# An antibody against an ArnR1-like winged helix domain

The target was an ArnR1-like winged helix-turn-helix domain-containing protein from Candidatus Bathyarchaeota, possibly just one domain of it.

Target sequence: MTGKRSEFEVVADILRAAALGSKESEVMAGCGLDREAFEKYMPAMVVLKLVSVEKEEGENFYRTTSRGLEFLRFYHGLKWLLWGKKFDFLLINILTRLKKDRHPYYVR

The site spanned a loop from L20 to K23, its flanking helices, strands bearing E54, E56, F61 and R63, and a helix running from S66 to H76. The binder was an antibody Fv.

Starting sequences: VH: QVQLQQPGAELVKPGASVKLSCKASGYNITNFEMHWVKQRPGRGLEWIGRILPEFGITAYNEKFKSKATLTVDKPSSTAYMALSSLTSADSAVYYCARNGDDDYLSFHYWGQGTTLTVSS VL: QAVVTQESALTTSPGETVTLTCRSSTGAVTTSKYVNWVQEKPDHLFTGLIGGTNNRLPGVPARFSGSLIGDKAALTITGGQTEDEAIYFCALQYDKQFVFGGGTKLTVL

Structure prediction before any mutation:
Amino acid sequence: MTGKRSEFEVVADILRAAALGSKESEVMAGCGLDREAFEKYMPAMVVLKLVSVEKEEGENFYRTTSRGLEFLRFYHGLKWLLWGKKFDFLLINILTRLKKDRHPYYVR
Amino acid sequence: QVQLQQPGAELVKPGASVKLSCKASGYNITNFEMHWVKQRPGRGLEWIGRILPEFGITAYNEKFKSKATLTVDKPSSTAYMALSSLTSADSAVYYCARNGDDDYLSFHYWGQGTTLTVSS
Amino acid sequence: QAVVTQESALTTSPGETVTLTCRSSTGAVTTSKYVNWVQEKPDHLFTGLIGGTNNRLPGVPARFSGSLIGDKAALTITGGQTEDEAIYFCALQYDKQFVFGGGTKLTVL
Repeated sequence: MTGKRSEFEVVADILRAAALGSKESEVMAGCGLDREAFEKYMPAMVVLKLVSVEKEEGENFYRTTSRGLEFLRFYHGLKWLLWGKKFDFLLINILTRLKKDRHPYYVR
Repeated sequence: QVQLQQPGAELVKPGASVKLSCKASGYNITNFEMHWVKQRPGRGLEWIGRILPEFGITAYNEKFKSKATLTVDKPSSTAYMALSSLTSADSAVYYCARNGDDDYLSFHYWGQGTTLTVSS
Repeated sequence: QAVVTQESALTTSPGETVTLTCRSSTGAVTTSKYVNWVQEKPDHLFTGLIGGTNNRLPGVPARFSGSLIGDKAALTITGGQTEDEAIYFCALQYDKQFVFGGGTKLTVL
């Protein structure tokens, strides 16, 4: 169950769980997702190309894409802004510059 | 230009620990996976583990889980692999390798390797 | 643990097409294994060639291609050249881990 997590927090949890590639069952267990919650988030994340999917031995295998890692970096920066106070605006500026520098390096 | 710089050699005694370095230049070390690979003569390549530095996410070959620890020092743009409780079986050339720019995971760029000798 | 098997050695001639294979002990090699091909030249000079089964990495000559053939992954060198003499390793992803094959020494006469 997603309980008291925000929708972005659930998305971030999925992106972390699938960052190196994970079976469907591992993602669900690692993120505390029942079937209903998994079906709410994962298909949309695949359509948005935040996560890729491959079939492996009768089970889906999910892997966070470079677009998904970028989403996670921006989410992390936003959390820092809300909780890390004065230094967060510098982090946002750095992340904005890294995103521009990474466009030639990341293919979507 | 992407470069991964490793020291050429390390000489250590059995039972000690060592921290092998891999200094990255030409890109932001936090934006890519770093892999570590062991090569011994006649034994091919053994994958040790990988790290996604921004988030500290790691995976290890089961054989190396109690032997190796992967970290990254972001300010120095350096990846590290610590090896503990060294024995002669740990004598090998150790490589760091970065994935490619695409989502197609790869061992694209390689360091020159560090020859670790564990000897009395 | 999974075992990845490659031909130990192959011989070709300049201009010829040669195919190296990579077999998994767990069954057919699929795209979910994220096949990678790596070239080792003398003095421990490693270069990535192919990632994700068939995706040629930037800077890799067009004569190198990756594919799945039957139950195996394959690296095909179309019109091989003398500088292609090297050891070629494949790596397969199982879950979050990679396993390298034993390597194929390609000789170009």

All structures and outcomes here came from model predictions, not experiments. H: and L: mark the binder's heavy and light chains, target residues have no prefix, and numbering is sequential along each chain. Each mutant was compared with its parent, the best design up to that point.

## Around L20, R63 and the S66 helix

With H:E33->F and L:D95->K built in, the antibody was predicted to be about as tight a partner as before. In CDR-H1, H:F33 traded a salt bridge with R63 for packing on L20. In CDR-L3, L:K95 removed a negative charge near E26 but found no steady contact. The pose shifted, perhaps balancing gains against losses, and the parent was retained.

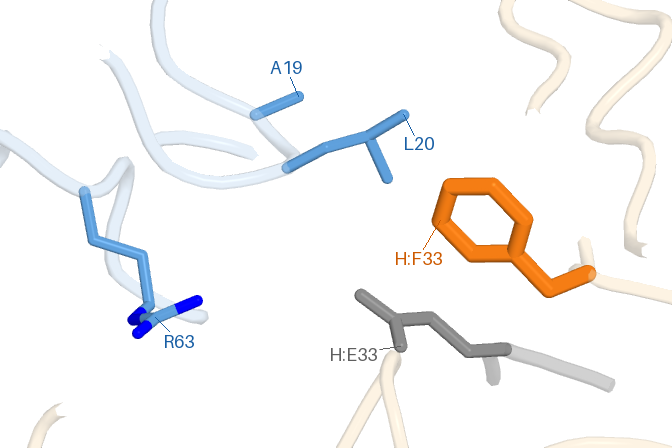
H:E33->F near A19, L20 and R63, with the old side chain gray, the new one orange and target residues blue. Here and below, any dashes link polar atoms that lie close in one sampled model; a bond that most other predictions lack is treated as absent in the text.

L:K96->R weakened predicted binding. This CDR-L3 lysine had packed on L20, hydrogen-bonded to S22 and formed a salt bridge with E26. Arginine kept the charge, but its broader tip may have fitted differently; no reliable pose emerged to show how.

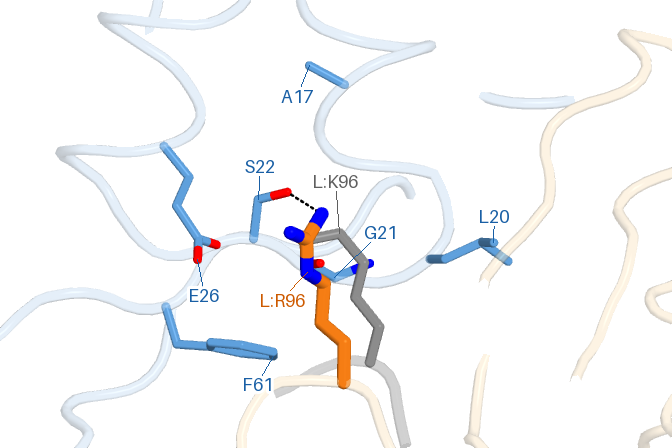
L:K96->R near L20, S22 and E26.

For H:F55->H, modelled binding deteriorated relative to the parent. The CDR-H2 phenylalanine had rested against L72 and R73. The mutant could not be placed with confidence, but a smaller, more polar ring probably suited that nonpolar contact less well.

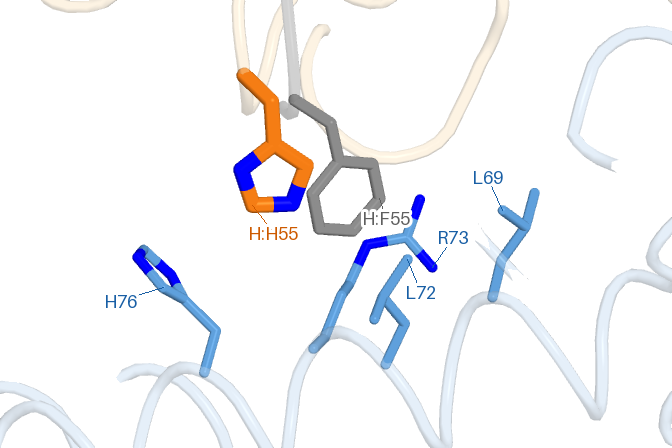
H:F55->H near L72 and R73, with the mutant laid onto the parent's pose.

Given H:I57->V and H:D103->G, the antibody was expected to be a looser partner. H:I57 in CDR-H2 had packed on R16 and L20, while H:D103 in CDR-H3 had touched T65 and hydrogen-bonded to S66 and its backbone. Both side chains shrank and the pose became uncertain, so either could have been responsible.

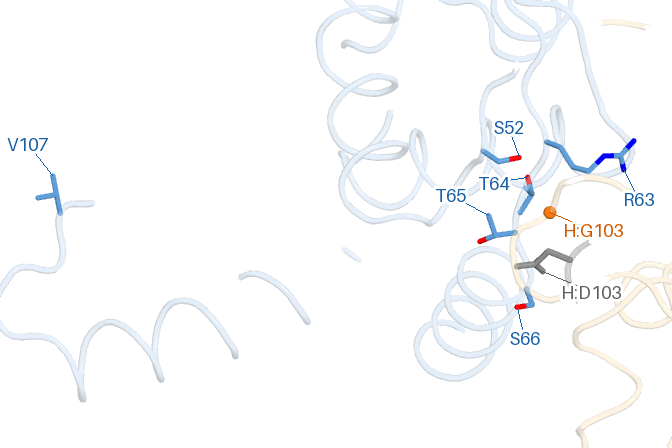
H:D103->G near R63, T65 and S66.

H:R50->I reduced predicted affinity, leaving no trustworthy pose. Although it sat near the like charge of R63, this CDR-H2 arginine had packed on L20 and hydrogen-bonded to its backbone. Isoleucine offered neither the reach nor the donor groups, which may explain the loss.

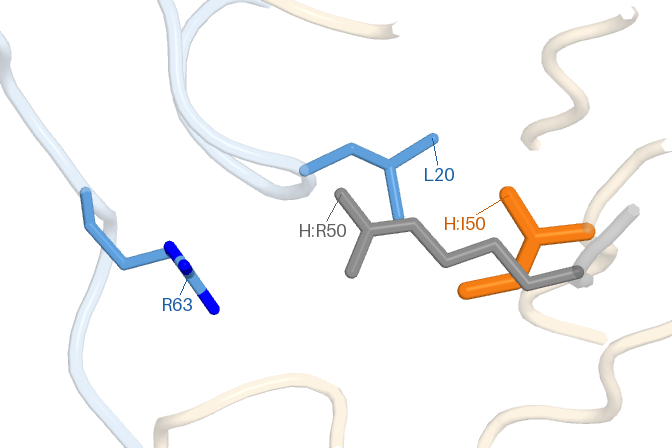
H:R50->I near L20 and R63.

With H:D102->P, computed binding improved, and this mutant became the parent. The CDR-H3 aspartate had made no steady contact, whereas proline packed on S66 and L69 and hydrogen-bonded to R63 through its backbone. Its ring plausibly stiffened the loop and added nonpolar surface, outweighing lost contacts at H:R50, H:L52 and H:D103.

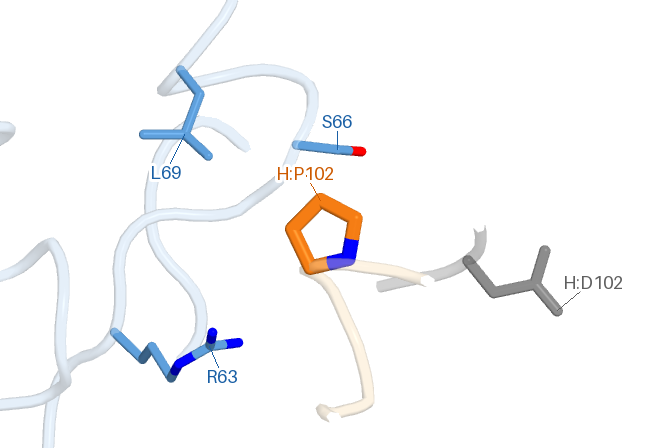
H:D102->P near R63, S66 and L69, with the old binder laid onto the new pose.

## The strands and the L20 loop

Adding H:G56->D and L:Q93->R made a tighter predicted partner, and both were carried forward. L:Q93 in CDR-L3 had only grazed L20 and F61; arginine packed on F61 and formed a salt bridge with E56. H:D56, like the glycine, made no steady contact, but nearby H:E54 gained a salt bridge with R73, H:F55 reached H76, and H:R50 recovered its hydrogen bond. The two mutations' shares could not be separated.

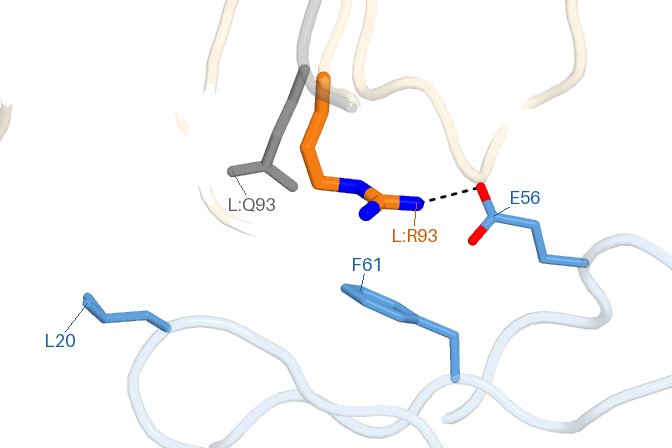
L:Q93->R near L20, E56 and F61.

L:R93->H weakened modelled binding. Histidine lost both E56 and F61 and merely brushed L20, while L:S32 stopped packing on E56. Shorter and mostly uncharged, it apparently could not stand in for arginine.

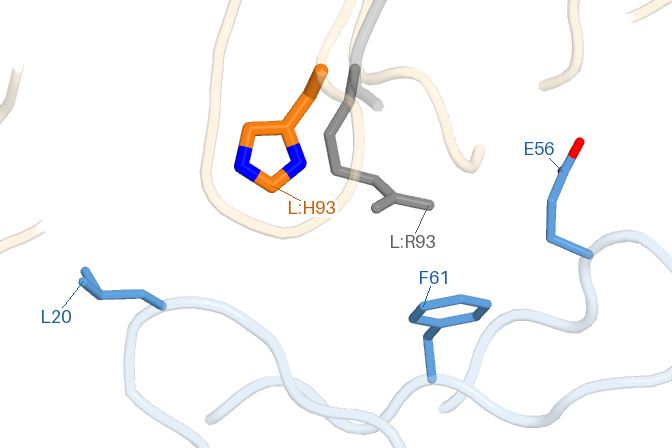
L:R93->H near L20, E56 and F61.

For H:N31->Q with H:I57->T, predicted binding stayed about level, and the parent stood. In CDR-H1, glutamine skimmed R73 just as asparagine had. By then H:I57 packed only on L20, and threonine, similarly branched, preserved that contact.

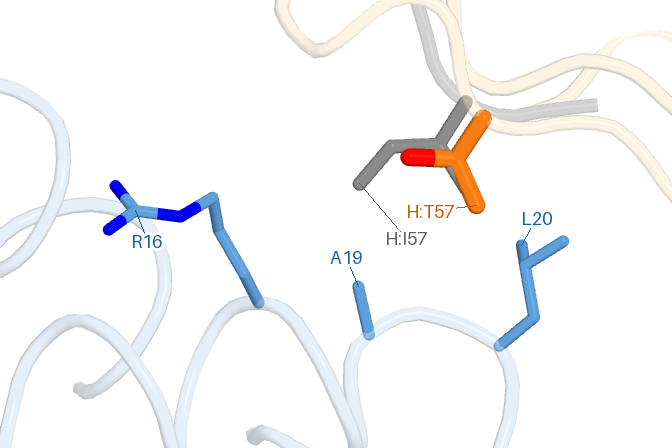
H:I57->T near R16, A19 and L20.

Carrying L:Y34->G and L:K96->R, the antibody was computed to be a looser partner. Glycine removed the CDR-L1 tyrosine's packing and hydrogen bond with R63. L:R96 bonded to the backbone of A17 and G21 but gave up L20, S22 and E26. New salt bridges, H:E33 to R63 and L:K33 to E57, evidently did not compensate, though neither mutation could be blamed alone.

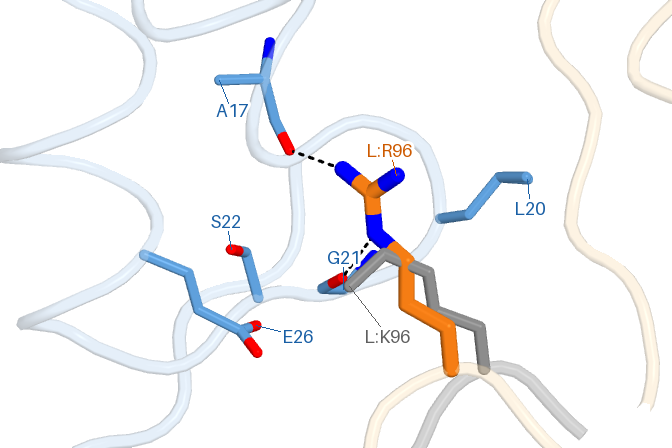
L:K96->R near A17, G21, S22 and E26.

## The R16 and R73 helices and the CDR-L3 contacts

H:N31->R and H:I57->L together strengthened predicted binding, giving a new parent. H:R31 packed on R73 despite their like charges, as arginines can by stacking. H:L57 kept L20 and also reached R16, perhaps because leucine branches farther from the backbone. Either or both could have helped.

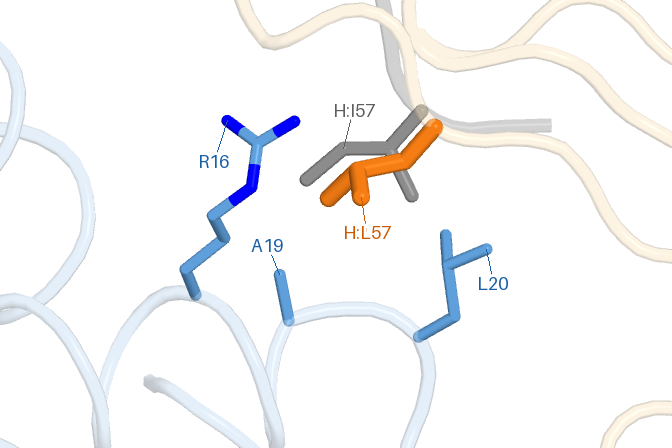
H:I57->L near R16, A19 and L20.

With H:E54->D and L:K96->R, expected binding was roughly unchanged, and neither was kept. In CDR-H2, aspartate preserved the packing and salt bridge with R73. L:R96 again swapped S22 and E26 for the backbone of A17, this time packing on L20. L:D95 left E26 and paired with K23, and H:R31 gained a backbone hydrogen bond to R73. These gains may have offset the losses, so arginine's cost seemed to depend on its surroundings.

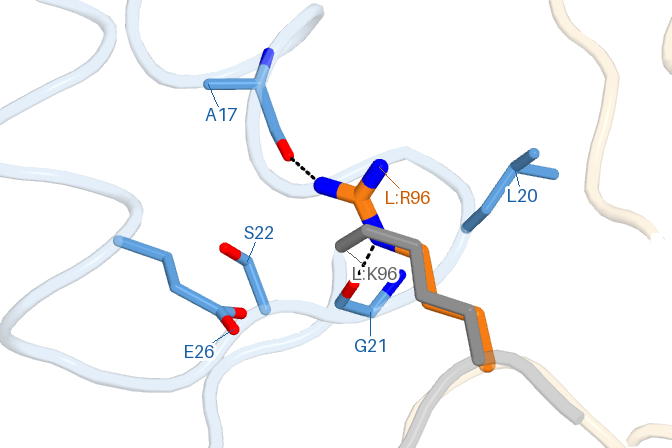
L:K96->R near A17, L20, G21, S22 and E26.

Introducing H:F55->E and H:P102->E made a far looser predicted partner, with no dependable pose. H:F55 had covered L69, L72, R73 and H76 and made a backbone hydrogen bond to R16; H:P102 had engaged S66 and R63. Charged side chains were probably poor replacements for these packing rings, though their separate costs were unknown.

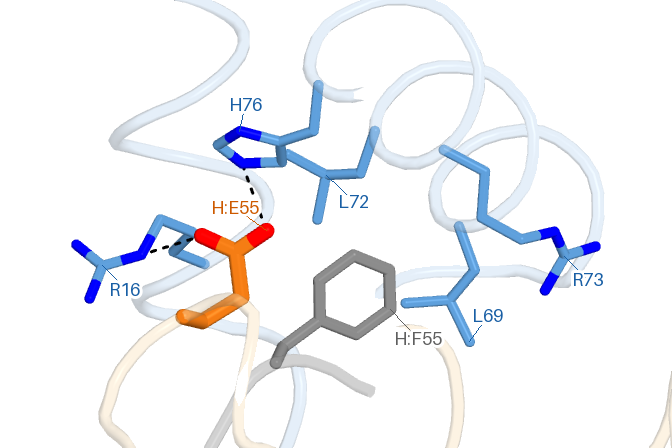
H:F55->E near R16, L69, L72, R73 and H76.

L:R93->K lowered modelled affinity. Lysine kept the charge yet lost E56 and F61, only lightly touching L20 and G21. H:F55 also slipped off R73, although H:R31 gained a salt bridge with E70. Taken with the histidine mutant, this suggested that arginine's reach and flat tip mattered beyond its charge.

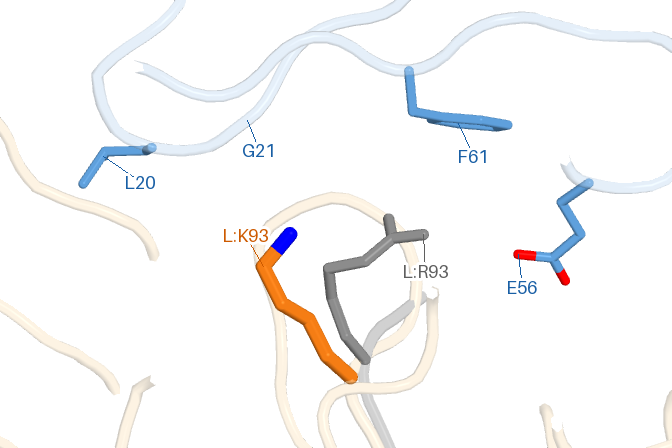
L:R93->K near L20, G21, E56 and F61.

For H:L57->T, predicted binding declined. Threonine held L20 but lost R16, even as H:R31 paired with E70. Threonine had earlier replaced an isoleucine that already lacked R16 without evident cost, so the extra contact was probably leucine's advantage.

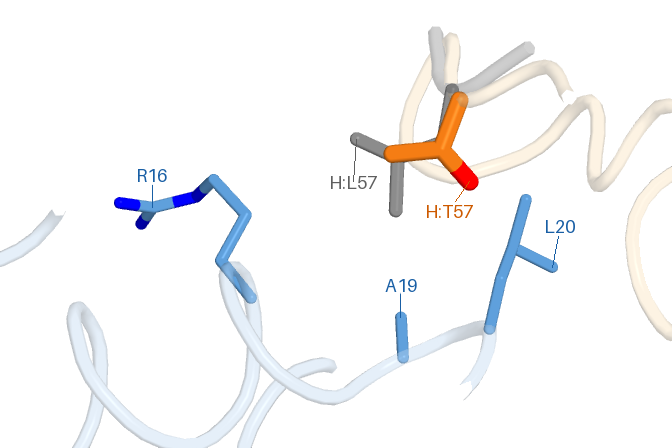
H:L57->T near R16, A19 and L20.

## The whole interface

The best design carried H:N31->R, H:G56->D, H:I57->L, H:D102->P and L:Q93->R. It was predicted to bind far better than the start, with a confidently modelled interface.

Final sequences: VH: QVQLQQPGAELVKPGASVKLSCKASGYNITRFEMHWVKQRPGRGLEWIGRILPEFDLTAYNEKFKSKATLTVDKPSSTAYMALSSLTSADSAVYYCARNGDPDYLSFHYWGQGTTLTVSS VL: QAVVTQESALTTSPGETVTLTCRSSTGAVTTSKYVNWVQEKPDHLFTGLIGGTNNRLPGVPARFSGSLIGDKAALTITGGQTEDEAIYFCALRYDKQFVFGGGTKLTVL

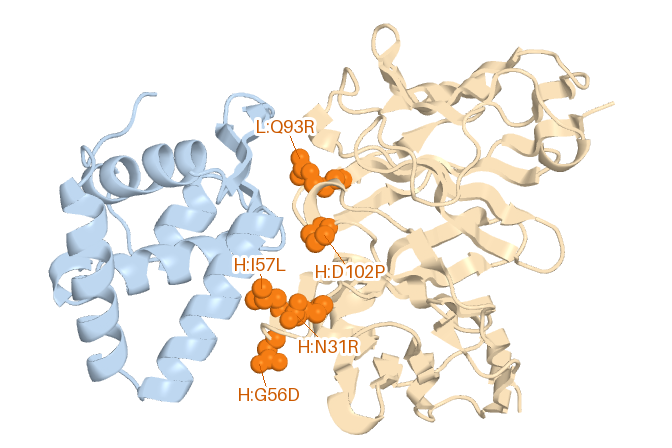
The final complex, with the target pale blue, the binder pale orange and side chains that differ from the start as orange spheres.

On the heavy chain, the predictions favored H:F55 against L69, L72, R73 and H76, H:L57 across R16 and L20, H:R50 at the L20 backbone, and H:P102 beside R63 and S66. Either acid served at H:E54, opposite R73. On the light chain, they favored L:R93 spanning E56 and F61, and L:K96 at S22 and E26. H:R31, H:D56, H:D103 and L:Y34 belonged to the favored design but were never tested singly.

The predictions argued against polar replacements for H:F55 or H:L57, against shortening H:R50, and against treating lysine and arginine as interchangeable. This target appeared to want close nonpolar packing, bordered by charged side chains of the right length and shape.